Scientist: The target is Gar1, an H/ACA RNA-protein complex protein from a Candidatus Helarchaeota archaeon. Its sequence, possibly a single domain, is: MRRINKVLHVSNQKHLIVRVAPNQINVLKIGQTVVTENLTKLGRIFDIFGPVNHPFVSIKLNPDIMGAENLVGEMIYSFEEKKSKKRKRNS

The starting minibinder, 63 residues long, is: PPPPANPSEYLVRIRRAARLRGAERRRALREILEIMREIAERHGGEDPEDARAQMEFLRRLLQ

Predicted starting complex, target first:
């Protein structure tokens, strides 16, 4: 897991908003799964935006996540699954 | 306060919205605008330079 930052706030569209460092922009990718410390899946990185020196990341929450406002101030992580090769041949 | 010396100092990135066209793109940019307004309202007092960079970013989006 790669640490992102603490949740800054929850948008009206149920996105988690997080400040990130400029050097994190290239390692965070749209579509990466975002989890809590306990590996609870929250959603996926939706967009990376804002000023170059003060960037933000939005995370679109899965529809089943409730009480998202309780996540404000909580540390979240990008979950880098080991990509298995899609070499599933007919067997 | 003096204006920024170089507009390129406010280089910004919008990765998802850049892939969209027409009304869908405008809606996506408006969503980002709203998010950034909320950030400025809740956290703008923490770093005035950050707040100014955010406002310049918003201005460029709306041109």

Where does it sit?

Colleague: Mostly on target strands, around Leu8 to Arg19 and Phe46 to Phe56, and their adjoining loops. The binder covers them with a long loop and two helices. Every structure and outcome here is a prediction model's presumably reasonable guess, not a measurement.

Scientist: Take the start as the incumbent, the design to beat. What do p.Ile14Ala and p.Ile32Leu do?

Colleague: They are predicted to be harmful. In the binder, loop residue Ile14 grazes target Asp47 to Phe49, and Ile32, in the first helix, rests on Phe49. The variant cannot be placed reliably, so poorer packing around that ring is only an inference.

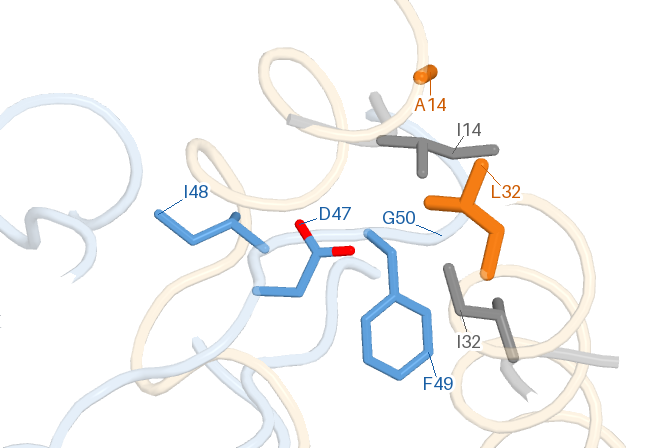
Changes p.Ile14Ala and p.Ile32Leu on the earlier pose near target Asp47 to Gly50, with old side chains gray, new ones orange and target residues blue. The close-ups each come from a single predicted structure, whose polar contacts are dashed; the text counts only contacts that most of the models share.

Scientist: What about p.Arg42Leu with p.Asp50His?

Colleague: Predicted binding is weaker. The binder's first-helix Arg42 lies against target His9, while its second-helix Asp50 forms a salt bridge with target Arg19 and a hydrogen bond to His54. Losing that negative charge may matter, but the new pose is too uncertain to tell.

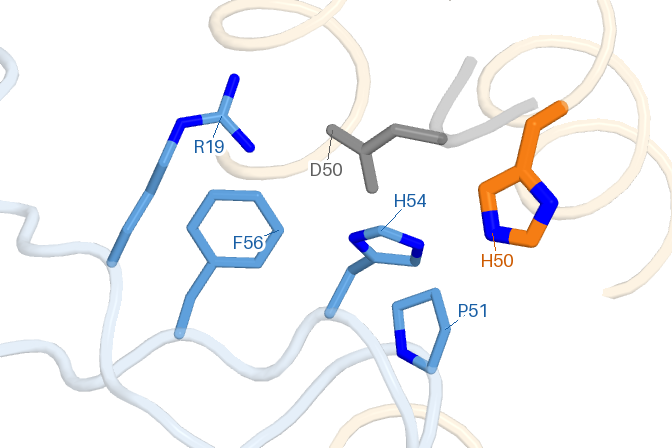
Change p.Asp50His on the earlier pose, near target Arg19 and His54.

Scientist: And p.Glu38Ser with p.Ile39Val, in the first helix?

Colleague: That variant is predicted to bind worse. Binder Glu38 hydrogen-bonds to target His9 and Asn12, and binder Ile39 nestles among target Leu8, His9, Ile17 and Phe56. Shorter side chains may not reach, though there is no dependable pose to check.

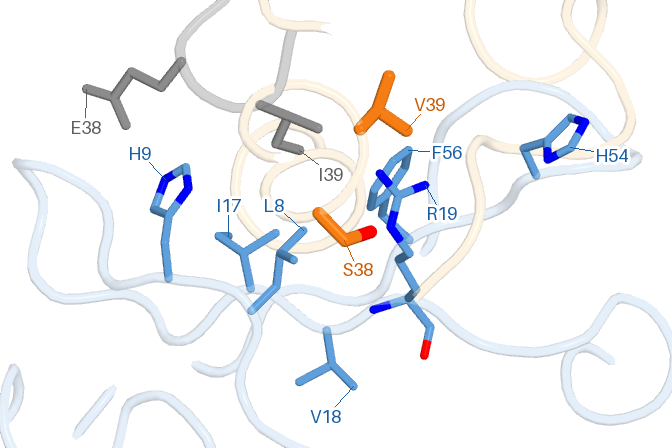
Changes p.Glu38Ser and p.Ile39Val on the earlier pose, near target Leu8, His9, Ile17 and Phe56.

Scientist: How about p.Arg13Gln and p.Glu34Tyr?

Colleague: The variant is less likely to bind, by the model. The binder's loop Arg13 only brushes target Ile48 to Gly50, as its first-helix Glu34 does target Asn12. With the new placement unresolved, such faint contacts don't explain the loss.

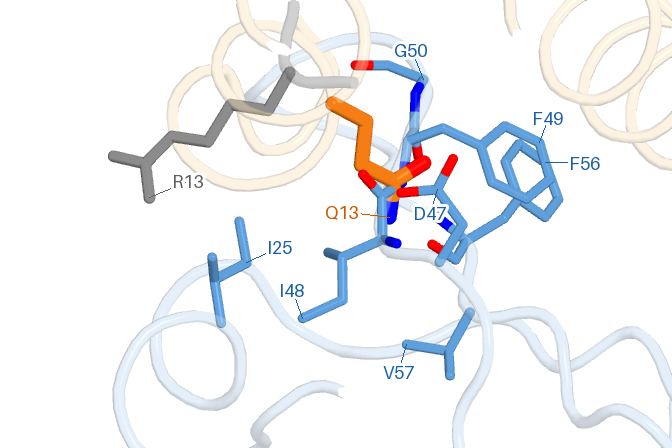
Change p.Arg13Gln on the earlier pose, near target Ile48, Phe49 and Gly50.

Scientist: Suppose the loop takes p.Arg13Leu and p.Ile14Met.

Colleague: That is predicted to be harmful. It removes a charge and swaps a branched side chain for a flexible one where the binder skims target Asp47 to Gly50. No trustworthy pose emerges, so the cause stays open.

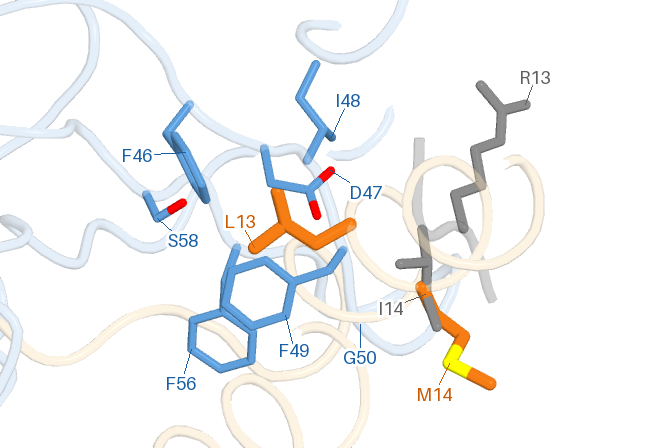
Changes p.Arg13Leu and p.Ile14Met on the earlier pose, near target Phe46 to Gly50.

Scientist: What of p.Arg13Glu with p.Phe57Thr?

Colleague: Predicted binding is weaker, so the start remains the incumbent. One change reverses a charge beside target Ile48 to Gly50; the other removes a second-helix ring with no lasting target contact. The variant's position is uncertain, and either could be responsible.

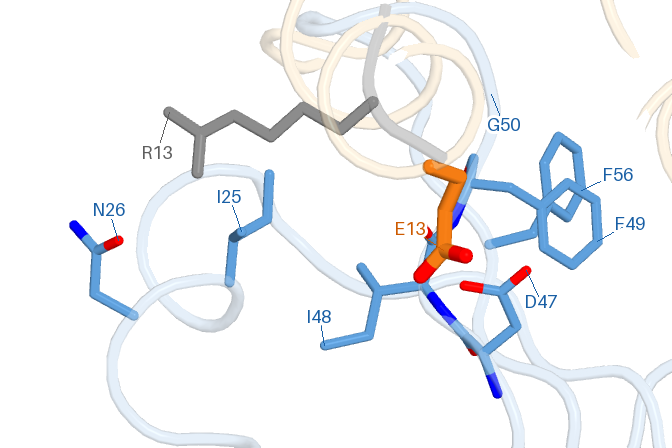
Change p.Arg13Glu on the earlier pose, near target Asp47 to Gly50.

Scientist: And p.Ile14Pro with p.Glu56Arg?

Colleague: The pair is predicted to be helpful, and this variant becomes the incumbent. Binder Pro14 settles against target Phe49, which isoleucine only grazed. Binder Leu11 and Val12 gain packing on target Pro51 and Val52 respectively, and binder Arg15 hydrogen-bonds to the target's Ile25 backbone. Proline restricts the backbone and may hold the loop in a suitable shape. Position 56, in the second helix, has no regular partner before or after, but could still contribute.

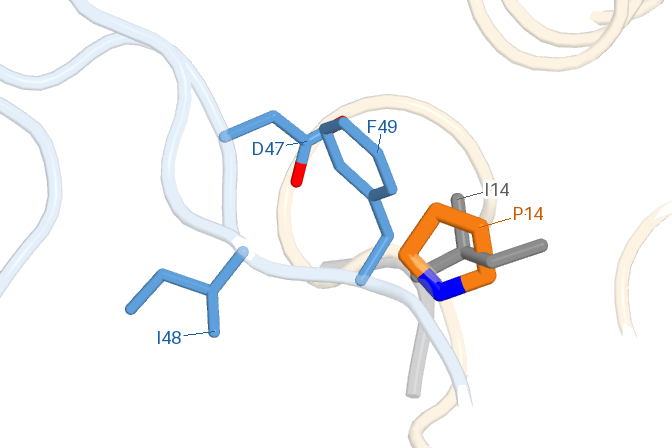
Change p.Ile14Pro beside target Asp47, Ile48 and Phe49.

Scientist: What happens on adding p.Glu34Arg and p.Ala53Arg?

Colleague: The variant is predicted to bind better, and both changes stay. Binder Glu34 brushed target Asn12 and Gln13, but neither arginine, one in each helix, engages the target consistently. The binder shifts: its Pro4 meets target Pro51 and its Glu9 pairs backbones with target Val52, while its Leu11 and Val12 lose some packing. That trade doesn't clearly explain the gain.

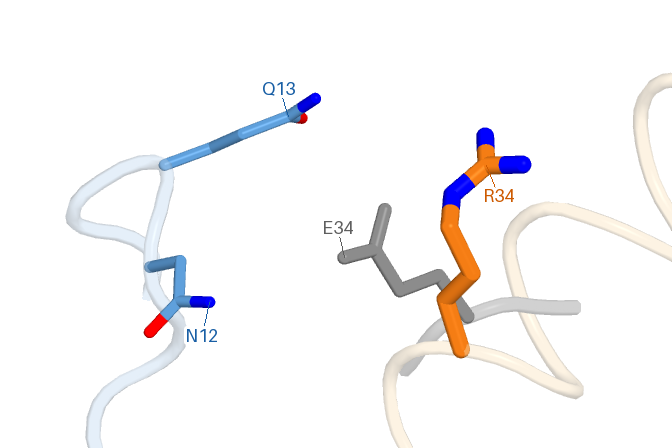
Change p.Glu34Arg near target Asn12 and Gln13.

Scientist: How do p.Tyr10Lys and p.Ile32Val fare?

Colleague: Predicted binding is far weaker. In the binder's loop, Tyr10 lay against target Gly50 and Pro51; Lys10 instead makes a backbone hydrogen bond with target Val52. The binder moves, losing those Pro4 and Glu9 contacts while its Val12 gains others. Binder Val32 still meets target Phe49. The missing ring or the smaller helix side chain could be the cost.

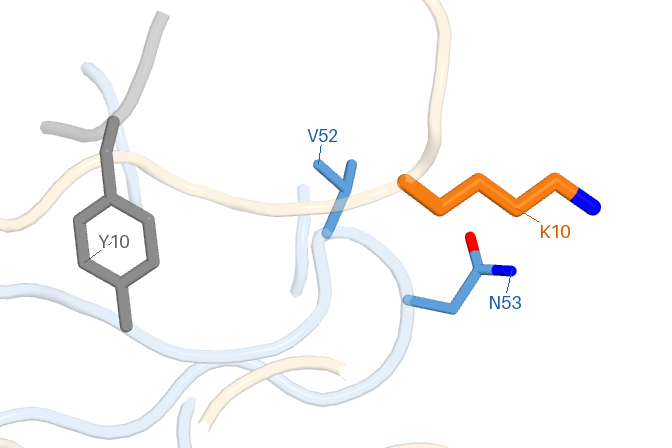
Change p.Tyr10Lys near target Val52 and Asn53, with the old binder laid onto the new pose.

Scientist: And p.Arg15Ala with p.Glu38Asn?

Colleague: By the model, that variant is much less likely to bind. In a shifted pose, binder Ala15 keeps the loop's contact with target Ile30 and bonds through its backbone to Asp47 and Ile48. Binder Asn38, however, scarcely reaches target His9, whereas glutamate hydrogen-bonded to both His9 and Asn12. That lost network is a plausible cause, though not an isolated one.

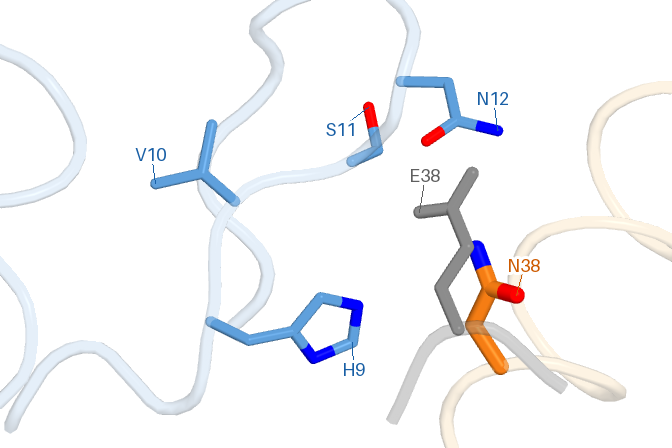
Change p.Glu38Asn beside target His9 to Asn12.

Scientist: What about p.Pro48Ala and p.Phe57Tyr, in the second helix?

Colleague: Predicted binding is stronger, making this the incumbent. Neither position holds a target contact before or after. The binder resettles, exchanging its Pro4 and Glu9 contacts for a backbone bond from its Tyr10 to target Val52 and packing of its Leu11 on target Gly50 and Pro51. The effect is presumably indirect, perhaps through the helix's shape.

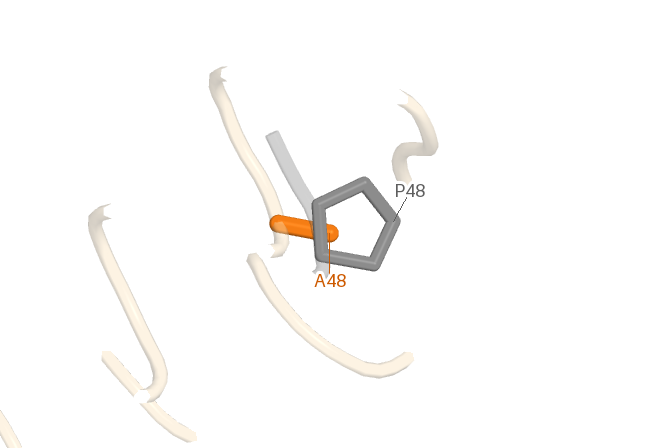
Change p.Pro48Ala, with the old binder laid onto the new pose and no target residue close enough to draw.

Scientist: Consider p.Arg15Ser with p.Ile35Lys.

Colleague: Together they are predicted to be very harmful. Binder Ser15 keeps the backbone pairing with target Ile48, but loses arginine's packing there and its bonds to Ile25 and Asp47. In the first helix, binder Ile35 sat on target Ser11 and Ile17; lysine lies against Ile17, Phe49 and Ser58. A looser loop and a charge in greasy surroundings could both hurt.

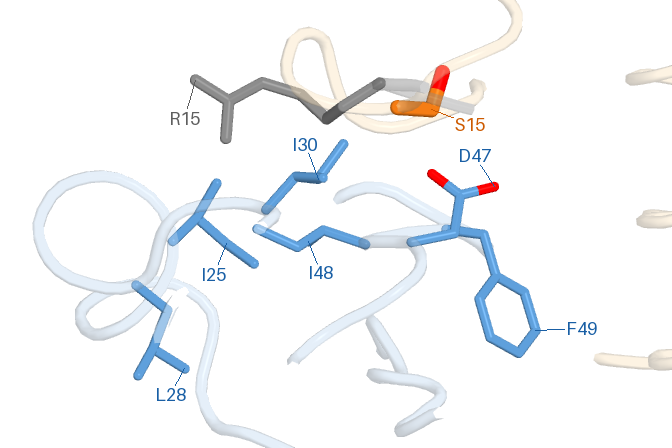
Change p.Arg15Ser near target Ile25, Asp47 and Ile48.

Scientist: What do p.Arg15Asp and p.Arg16Asp do?

Colleague: The variant is predicted to bind worse. Between them, the binder's loop arginines held target Ile25, Phe46, Asp47 and Ile48; neither aspartate keeps a stable contact. Short acidic side chains offer less packing surface and are probably repelled by target Asp47.

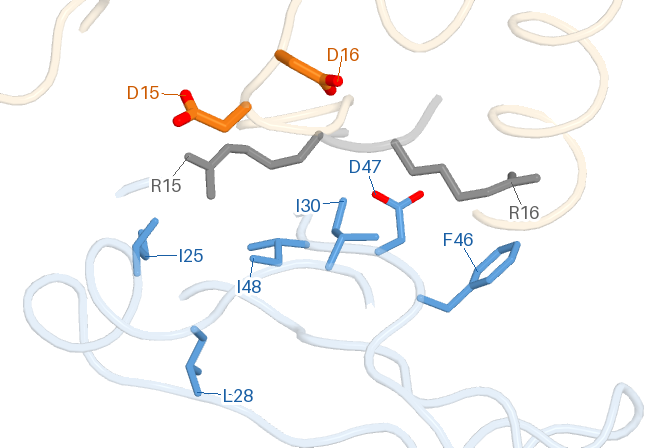
Changes p.Arg15Asp and p.Arg16Asp near target Ile25 and Phe46 to Ile48.

Scientist: And p.Ile35Asn with p.Arg42His?

Colleague: They are predicted to be harmless but no advance, so the incumbent stays. Binder Asn35 retains contact with target Ile17 and hydrogen-bonds to Ser11, Gln13 and His15, suiting this polar edge. Binder His42 only grazes target His9, where arginine packed. Gains and losses may cancel.

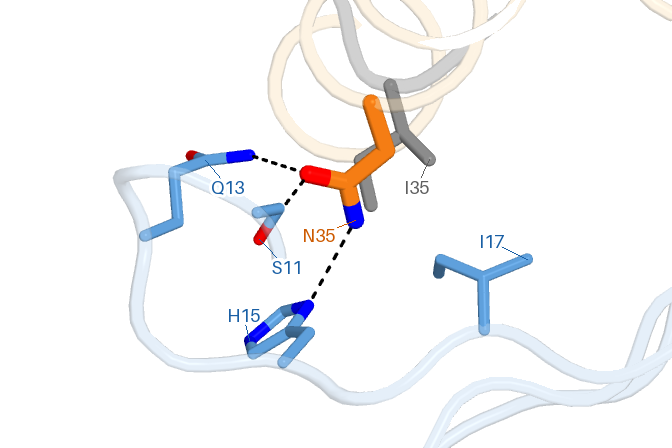
Change p.Ile35Asn among target Ser11, Gln13, His15 and Ile17.

Scientist: How about p.Ile35Met with p.Gln54Glu?

Colleague: That variant is predicted to bind far worse. Binder Met35 leaves target Ser11 and Ile17 for Phe49, and binder position 54, in the second helix, moves from target Gly50 to Pro51. Losing the Ile17 contact or bringing a charge to a nonpolar patch might account for it.

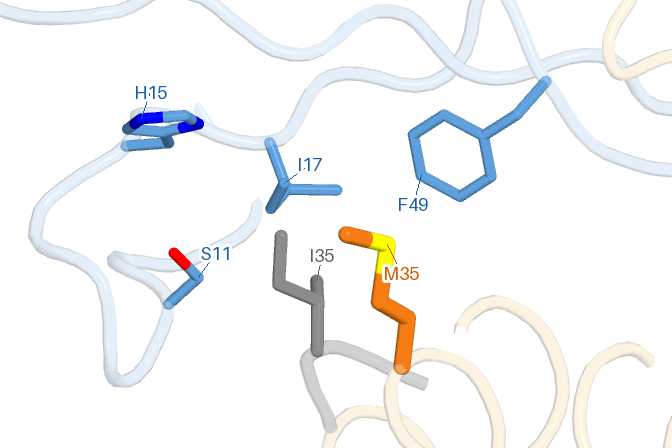
Change p.Ile35Met near target Ser11, His15, Ile17 and Phe49.

Scientist: What of p.Arg16Tyr and p.Arg34Lys?

Colleague: Predicted binding is about the same, and neither is kept. Binder Tyr16 preserves the packing on target Phe46 and Asp47 and the backbone bond to Asp47, and also reaches Ile30. Binder Lys34 leans on target Gln13, which arginine only brushed. This suggests position 16 needs bulk more than positive charge.

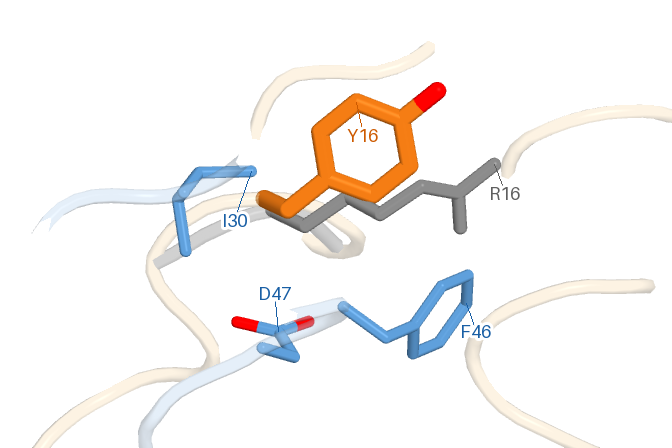
Change p.Arg16Tyr beside target Ile30, Phe46 and Asp47.

Scientist: And p.Arg21Lys with p.Gln54Ile?

Colleague: The variant is about as likely to bind, by the model, so the incumbent stands. Binder loop position 21 has no lasting target contact either way. Binder Ile54 adds target Phe49 and Phe56 to glutamine's Gly50 contact, a sensible hydrophobic match that brings no evident net gain.

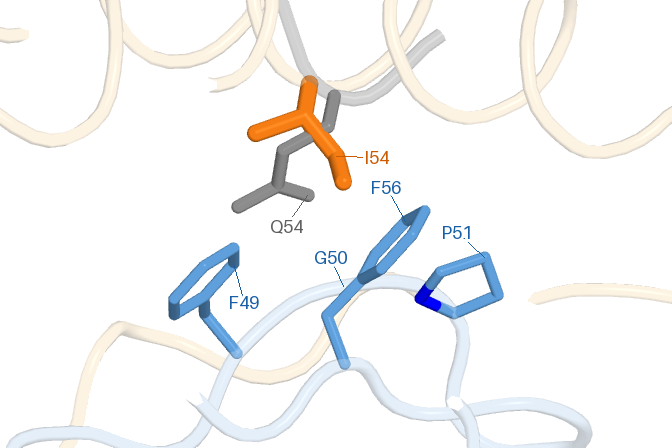
Change p.Gln54Ile near target Phe49, Gly50, Pro51 and Phe56.

Scientist: Which design is best overall?

Colleague: The one carrying p.Ile14Pro, p.Glu34Arg, p.Pro48Ala, p.Ala53Arg, p.Glu56Arg and p.Phe57Tyr, which is predicted to bind far better than the start: PPPPANPSEYLVRPRRAARLRGAERRRALREILRIMREIAERHGGEDAEDARRQMRYLRRLLQ

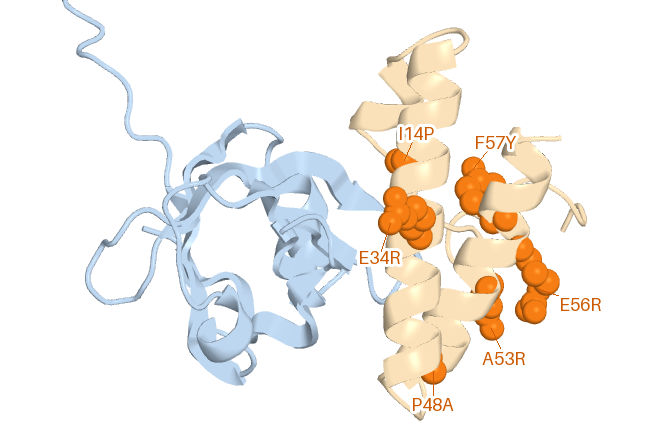
The whole final complex, with the target pale blue, the binder pale orange and side chains that differ from the start as orange spheres.

Scientist: So what does this target want from a binder?

Colleague: The predictions favor a loop whose backbone hydrogen-bonds along target Asp47 to Val52. On the binder, that goes with Tyr10, nonpolar Leu11 and Val12, Pro14, Arg15 and a large residue at 16, either arginine or tyrosine.

They also favor hydrophobic binder Ile32, Met36 and Ile39 over the target's Ile17, Phe49 and Phe56 patch. Around it, binder Glu38 reaches target His9 and Asn12, and the binder's own Asp47 and Asp50 form salt bridges with target Arg19. Binder position 35 accommodates isoleucine or asparagine, and 54 glutamine or isoleucine.

They disfavor variants that replace binder Arg13 or Ile32, shorten Arg15 or Glu38, acidify the loop or position 54, remove Tyr10 or Asp50, or put lysine or methionine at 35. Because every change comes paired with another, each single-position preference remains an inference.